# A helical minibinder against a bacterial MEKHLA domain

The target is a bacterial MEKHLA domain-containing protein, and the sequence used here may be just one domain of it. The site combines two stretches of its chain: a largely hydrophobic N-terminal segment, and a more polar patch where a loop runs into a helix.

Target sequence: MNLASFPWLEAEIIRHSLRLIKSYQHWTGKPLTGDAPSPAEIAHDLFHASFVLLSHGTETDPVLNYGNQPALDLWETTWPELTAMPSRLTAEPHERQSRTQLLHQAAQQHYIQNYQGIRISTTGRRFRISNAEIWDIWDEQEQKCGQAAKFSHWEWL

Starting minibinder, 64 residues: SNEEKIRSLPRDLEQAFRELPEIKQAMKRNPGDREKMAELGRQRRENTEKIEDLVAEIQRRAAQ

Predicted complex (target, then binder):
Amino acid sequence: MNLASFPWLEAEIIRHSLRLIKSYQHWTGKPLTGDAPSPAEIAHDLFHASFVLLSHGTETDPVLNYGNQPALDLWETTWPELTAMPSRLTAEPHERQSRTQLLHQAAQQHYIQNYQGIRISTTGRRFRISNAEIWDIWDEQEQKCGQAAKFSHWEWL
Amino acid sequence: SNEEKIRSLPRDLEQAFRELPEIKQAMKRNPGDREKMAELGRQRRENTEKIEDLVAEIQRRAAQ
Repeated sequence: MNLASFPWLEAEIIRHSLRLIKSYQHWTGKPLTGDAPSPAEIAHDLFHASFVLLSHGTETDPVLNYGNQPALDLWETTWPELTAMPSRLTAEPHERQSRTQLLHQAAQQHYIQNYQGIRISTTGRRFRISNAEIWDIWDEQEQKCGQAAKFSHWEWL
Repeated sequence: SNEEKIRSLPRDLEQAFRELPEIKQAMKRNPGDREKMAELGRQRRENTEKIEDLVAEIQRRAAQ
């Protein structure tokens, strides 16, 4: 069975999808997705959303732990490759210090919006993102377990 | 066969998800028709149950 087309089916990824949505609702008061009746449908809808969504964990030099289909398409990569990648590699070296400072600010505020920056795909193509939102991901005990970013607009440079 | 069922799981799941917008669209076309809306509601619940069953089966197979 080829599950590469369905990374969102893993039980851990379904749980993570619920955390992303609940945390986004908590910090913003807005729904991240529509009203699907089951966790699997929620995870499916998030994976196929019209916006780009990424997240990483809380370890030092965090590794990406989620990217929906638009994220995989934009970074020109696959789920196994993306989820093995340090999140700092989504930005070119010149942009990494600025990105690090922003993520530290986002962690202190728990939610920021209107972020703009330059990122680079795994094949070396550069693009500008705009109106990005960044929020803290809470687990079921309301402990921070990661940080997420979402944006709907970008352009190749 | 059991192997054929396992091979069809991804396609069956994709098909179940493709049916969902069709049910929702039919609900939009039949406002006020109580019998049709009740039938569509049953179809939606059956579709959700099918999705849950397929996902659970895929997860069980992946754990083996």

All structures and changes in binding here are computed predictions, not measurements.

The binder lays two helices across the site. Helix 1 meets target Met1, Phe6, Trp8 and Leu9 and reaches over to Glu41 and His44. Helix 2 runs past target Pro37, Ser38, Ala40 and Glu41 toward the N-terminal segment. Each mutant is built on the current lead, the best design so far, which at first is the starting sequence. Substitutions are always in the binder.

## 1. Gln59→Glu

Binder Gln59, near the end of helix 2, hydrogen-bonds to the backbone of target Leu9. Gln59→Glu is predicted to impair binding severely, and the mutant cannot be placed reliably on the target. Glutamate has nearly the same shape as glutamine but lacks its amide hydrogens, so I suspect a backbone carbonyl loses its donor and faces a negative charge instead. Glutamine stays.

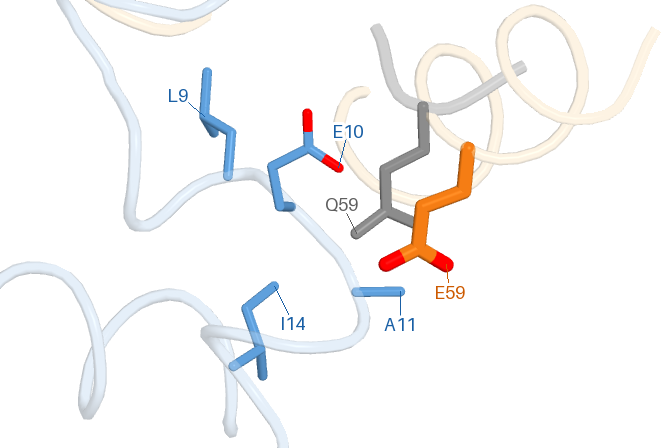
Gln59→Glu, with the old side chain in gray, the new one in orange, and target Leu9, Glu10, Ala11 and Ile14 in blue. These views use one predicted model apiece and draw its polar contacts as dashes; the discussion ignores those that don't recur across predictions.

## 2. Leu9→Phe and Ile58→Pro

Binder Leu9 in helix 1 rests against target Met1, while Ile58 in helix 2 contacts target Met1 and Leu9. Once both substitutions are made, the predicted interaction is badly undermined. No convincing binding mode remains, and the pair is dropped. Proline cannot donate a helical backbone hydrogen bond, which makes it a natural suspect, but this mutant alone cannot apportion the blame.

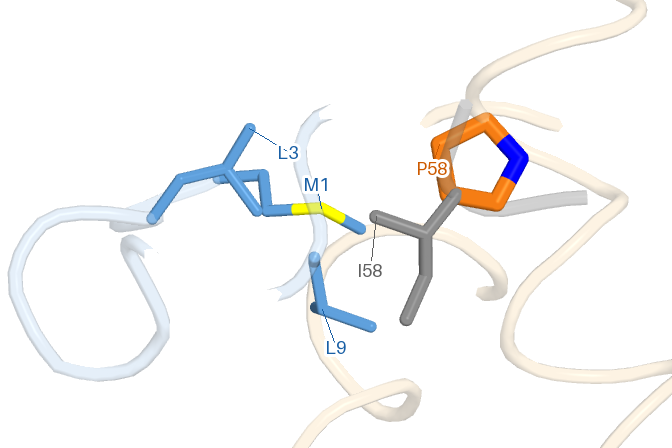
Ile58→Pro, with the mutant superimposed on the earlier design's pose, beside target Met1, Leu3 and Leu9.

## 3. Leu9→Phe

Now only binder Leu9, the neighbor of target Met1, changes. Computationally, the binder carrying Leu9→Phe compares unfavorably with the current lead and is set aside. The phenylalanine finds no lasting contact with the target, perhaps because a rigid ring cannot settle where leucine does. The loss is milder than in the double mutant, suggesting that the proline does additional harm there.

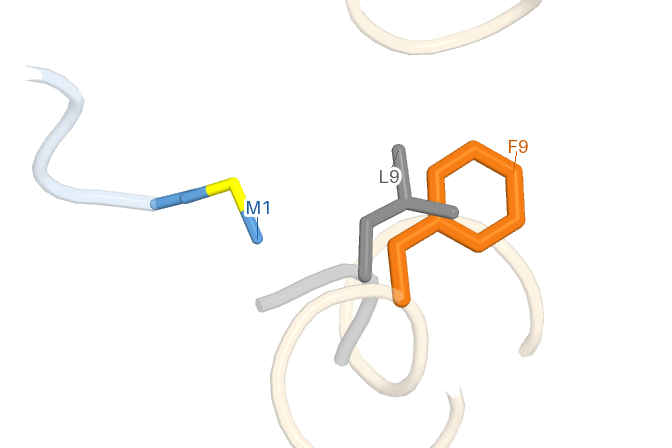
Binder Leu9→Phe, shown with target Met1.

## 4. Asn47→Ala

Binder Asn47 sits in helix 2 and has no consistent contact with the target. Predicted affinity for the Asn47→Ala mutant goes up, making it the current lead. Alanine does not engage the target either, so direct contacts don't explain the gain. It does favor a helix much more than asparagine, and may steady the segment carrying binder Arg44, Thr48 and Ile51.

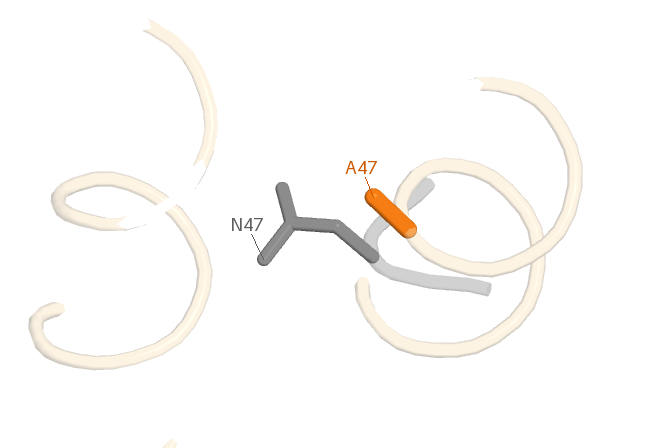
Asn47→Ala, with no target residue near enough to be drawn.

## 5. Glu52→Gln

Binder Glu52, in helix 2, lies against target Ser38. Evaluated in the model, Glu52→Gln hurts predicted binding greatly, leaving no well-defined complex, so glutamate is kept. Target Ser38 comes just before a helix whose first turn should expose backbone NH groups. A carboxylate suits such a spot, and a neutral amide is probably a poor stand-in.

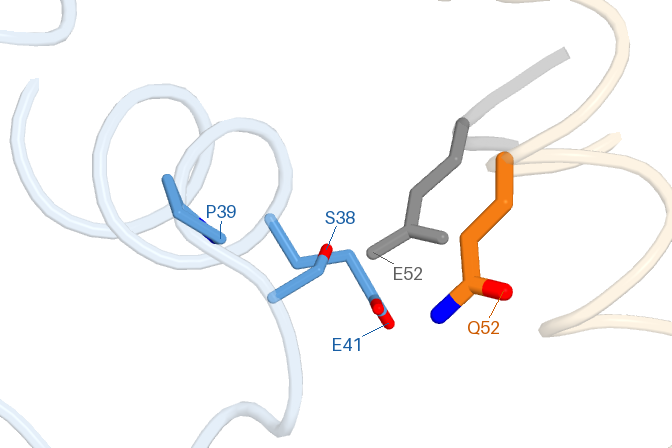
Glu52→Gln beside target Ser38, Pro39 and Glu41.

## 6. Leu13→Glu

Binder Leu13, in helix 1, nestles against target Trp8 and Leu9. My read on Leu13→Glu is a large loss in predicted affinity. The binder's position becomes uncertain, and the substitution is discarded. The likely cost is stripping water from a carboxylate to press it against hydrophobic side chains with no countercharge.

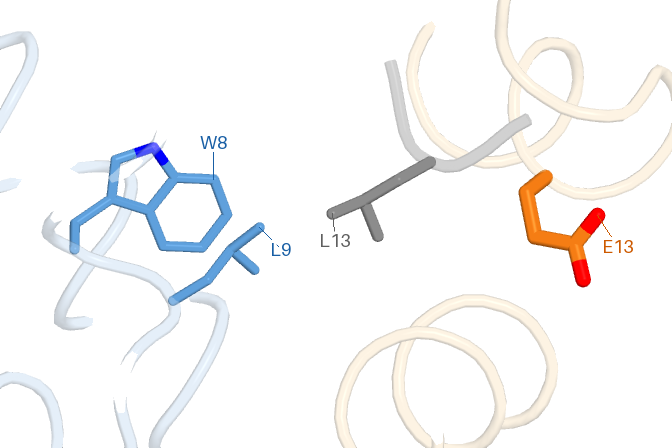
Leu13→Glu, with the mutant overlaid on the earlier design's pose, next to target Trp8 and Leu9.

## 7. Ile58→Val

In the current lead, binder Ile58 leans on target Leu9. Ile58→Val, which removes one carbon, is expected to impair binding and is not kept.

Valine still reaches target Leu9, and binder Lys24 gains a salt bridge to target Asp45. However, binder Pro10 loses target Phe6, binder Leu13 loses target Trp8, and the lead's salt bridge from binder Arg44 to target Glu41 breaks. The smaller side chain may let the whole binder settle at a less favorable angle.

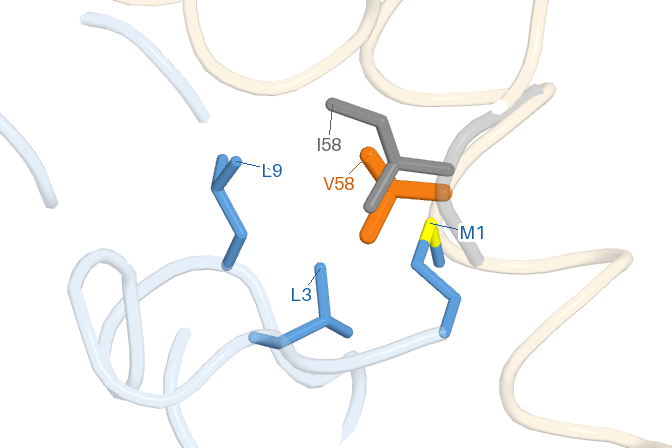
Ile58→Val with target Met1, Leu3 and Leu9.

## 8. Ile51→His

Binder Ile51, in helix 2, presses against target Glu41. Once Ile51→His is made, the modelled interaction is sharply weakened, with no dependable docking arrangement, and isoleucine stays. Although its neighbor is an acid, this position may need a snug aliphatic shape that a flat, polar ring cannot supply.

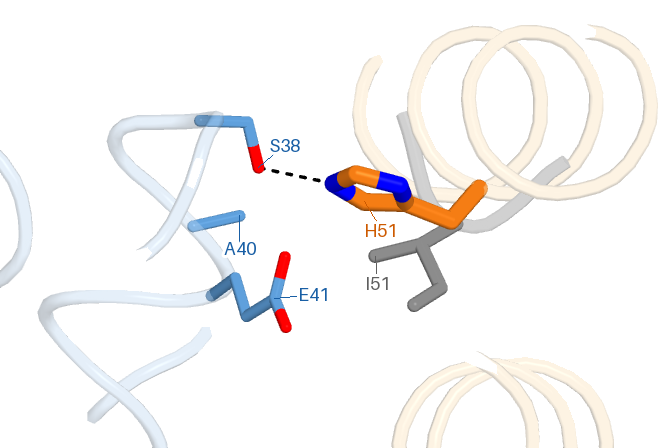
Ile51→His near target Ser38, Ala40 and Glu41.

## 9. Leu13→Phe

This substitution keeps binder position 13 hydrophobic while enlarging the side chain facing target Trp8 and Leu9. Computationally, the Leu13→Phe mutant binds far less favorably than the current lead, and its placement is unresolved. With both glutamate and phenylalanine faring badly, I infer that size and shape matter here along with hydrophobicity. Leucine remains.

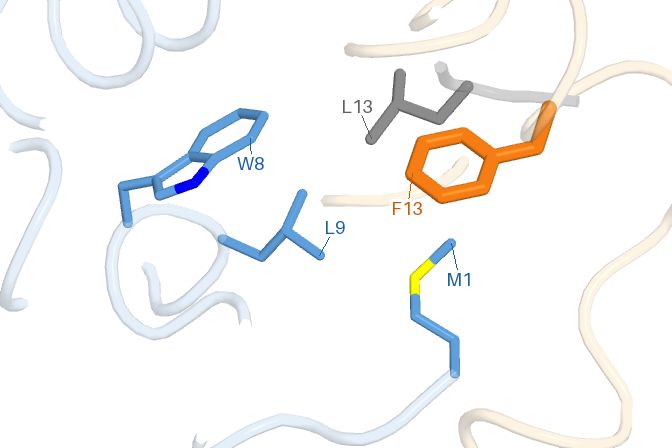
Leu13→Phe with target Met1, Trp8 and Leu9.

## 10. Ile51→Lys

Replacing binder Ile51 with lysine puts a positive charge where isoleucine touches target Glu41. Predicted affinity for Ile51→Lys falls steeply, and the lead is unchanged. There is no trustworthy complex in which to look for a salt bridge. As with histidine, lost nonpolar packing is a plausible cause, perhaps compounded by the cost of burying a charge.

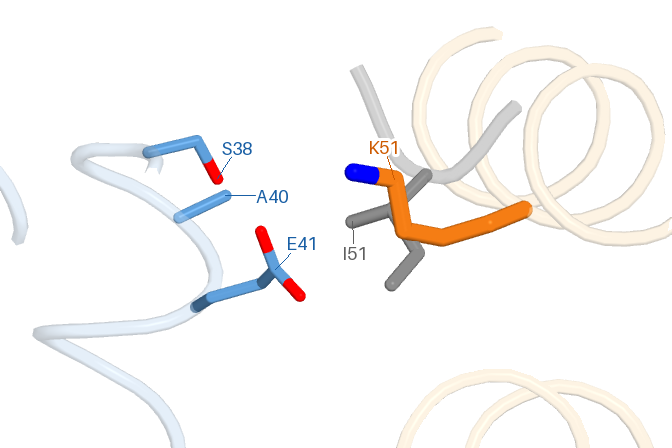
Ile51→Lys alongside target Ser38, Ala40 and Glu41.

## 11. Phe17→Leu and Glu52→Gln

Binder Phe17 in helix 1 spans target Trp8, Glu41 and His44, while binder Glu52 meets target Ser38. Evaluated together, Phe17→Leu and Glu52→Gln hurt predicted binding severely. The mutant has no clear seat on the target, and neither substitution is retained. Since Glu52→Gln is very damaging by itself, we cannot tell whether position 17 needs its aromatic ring.

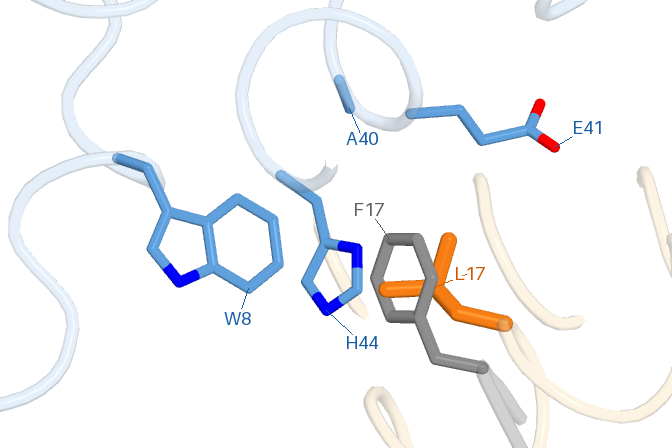
Phe17→Leu with target Trp8, Ala40, Glu41 and His44.

## 12. Thr48→Val and Ile51→Glu

In helix 2, binder Thr48 touches target Pro37 and hydrogen-bonds to target Glu41, which binder Ile51 also contacts. My read on Thr48→Val with Ile51→Glu is a major drop in expected affinity. No credible complex emerges, and the pair is left behind. Valine removes the hydrogen-bonding hydroxyl, and glutamate brings a like charge up to target Glu41. Either or both could be responsible.

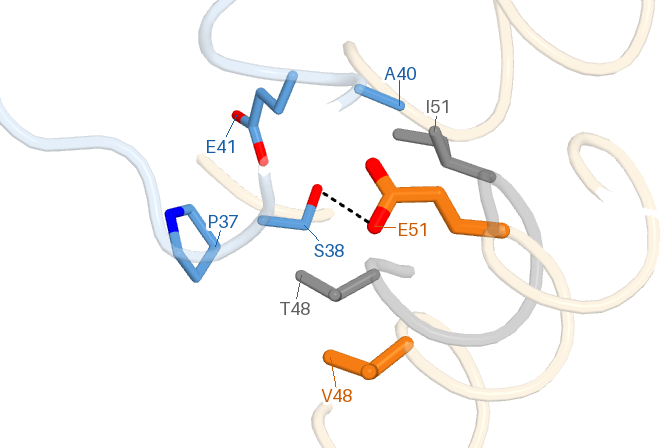
Ile51→Glu and Thr48→Val beside target Pro37, Ser38, Ala40 and Glu41.

## 13. Arg7→Ala and Pro10→Phe

Both positions lie in helix 1. In the current lead, binder Arg7 has no persistent target partner, and Pro10 contacts target Phe6. Arg7→Ala with Pro10→Phe is predicted to improve binding, and both join Ala47 in the current lead.

The new phenylalanine covers target Met1, Phe6 and Leu9, while Ala7 only grazes target Met1. Binder Glu52 also gains a hydrogen bond to the backbone of target Ala40, though binder Leu13 loses touch with target Leu9. Fuller coverage of the hydrophobic patch is an appealing explanation, as is better helix formation, but the two substitutions are not tested separately and share the credit.

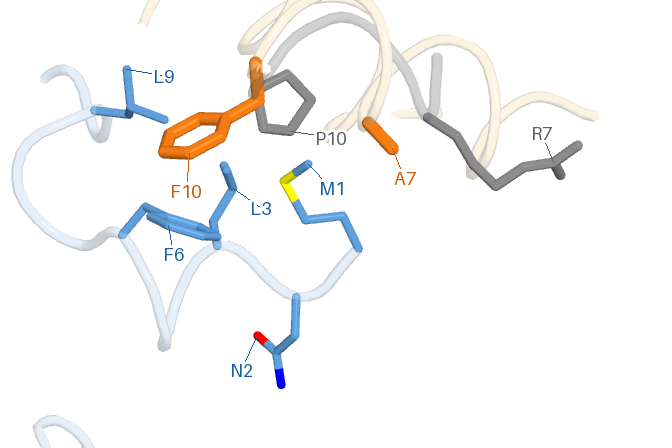
Pro10→Phe and Arg7→Ala with target Met1, Asn2, Leu3, Phe6 and Leu9.

## 14. Leu20→Asn

Binder Leu20, further along helix 1, just brushes target Glu41. Once Leu20→Asn is made, the predicted interaction is undermined, so leucine is kept.

Asparagine does hydrogen-bond to target Glu41, and binder Thr48 now packs against that residue too. But binder Arg44 loses both its salt bridge to target Glu41 and its contact with target Pro37. The new hydrogen bond appears to displace a more valuable interaction.

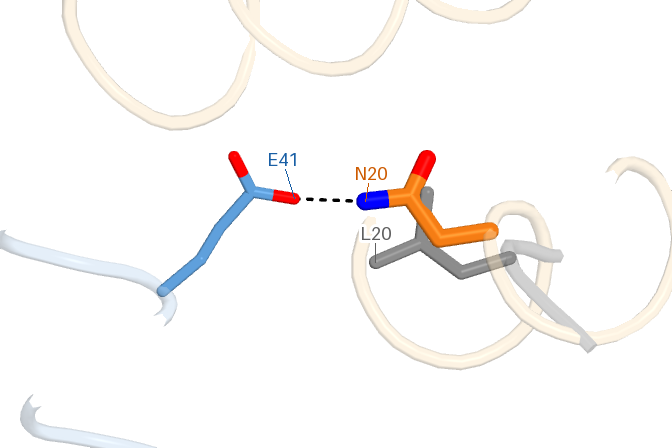
Leu20→Asn and target Glu41.

## 15. Arg44→Val

Binder Arg44, in helix 2, lies along target Pro37 and pairs its charge with target Glu41. Evaluated computationally, Arg44→Val hurts binding badly and is dropped. Valine holds on to neither partner. Binder Leu20 now packs against target Glu41 and binder Lys24 forms a salt bridge to it, but these evidently do not compensate. Arginine's combination of reach, packing and charge seems hard to replace.

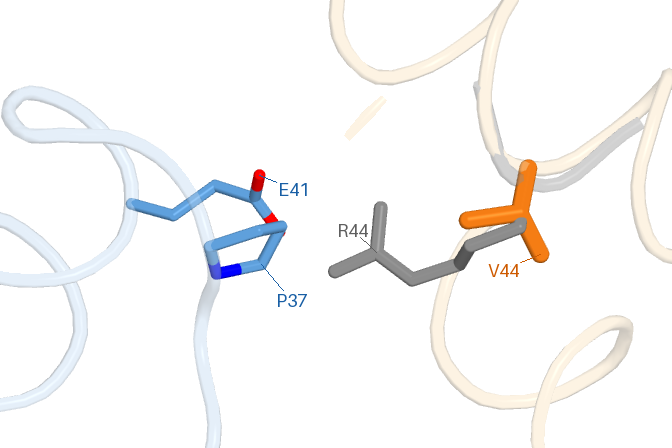
Arg44→Val with target Pro37 and Glu41.

## 16. Phe10→Leu

Binder Phe10, introduced in mutant 13, touches target Met1, Phe6 and Leu9. Predicted affinity for the Phe10→Leu mutant goes up, and it becomes the current lead.

Leucine itself keeps only target Phe6, but binder Leu13 regains target Leu9 and binder Glu14 comes against target Phe6. The smaller side chain probably leaves its neighbors room to close in, so the helix as a whole fits better.

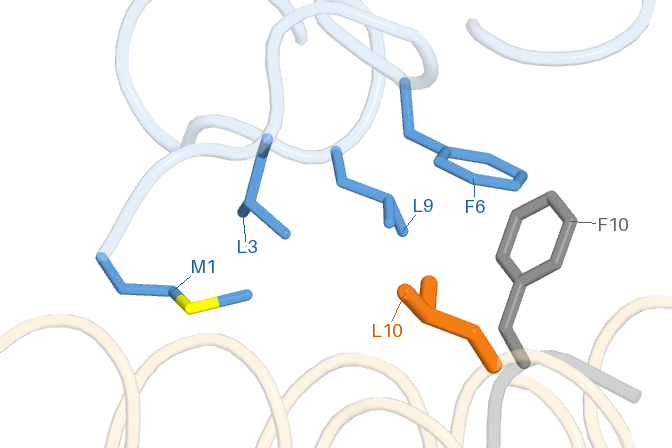
Phe10→Leu with target Met1, Leu3, Phe6 and Leu9.

## The final design

Mutant 16 is the best design overall. It differs from the start by Arg7→Ala, Pro10→Leu and Asn47→Ala, and is predicted to bind far better, with a confidently modelled interface.

Final sequence: SNEEKIASLLRDLEQAFRELPEIKQAMKRNPGDREKMAELGRQRREATEKIEDLVAEIQRRAAQ

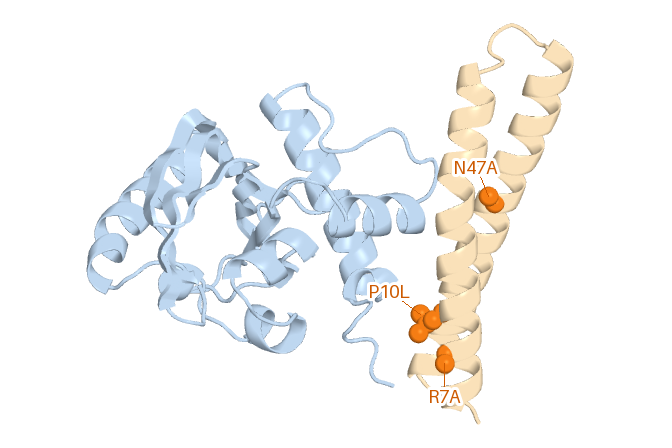
The whole final complex, with the target in pale blue, the binder in pale orange, and side chains that differ from the start as orange spheres.

## What this target wants from a binder

At the target's N-terminal patch, the predictions favor medium-sized aliphatic side chains: binder Leu10 on target Phe6, Leu13 on target Trp8 and Leu9, and Ile58 on target Leu3 and Leu9. Binder Ile6 and Ala62 add contacts with target Met1, and Val55 bridges target Leu9 and Ala40. Leucine outperforms phenylalanine at binder positions 9, 10 and 13, yet trimming Ile58 to valine also costs, so fit appears to count for more than bulk.

Around target Glu41, they favor binder Arg44 for the salt bridge and a nonpolar Ile51 for packing. Binder Thr48 and Phe17 complete that surface, though neither is tested alone. Two other polar positions have opposite preferences: position 52 favors an acid beside target Ser38 and the Ala40 backbone, while position 59 favors an amide against the backbone of target Leu9. Away from direct contact, helix-forming alanine is preferred to asparagine at binder position 47.

The predictions argue against charged or polar side chains at binder positions 13 and 51, swapping acid and amide at 52 or 59, and probably proline at 58. They also discourage adding a partner for target Glu41 at the expense of binder Arg44.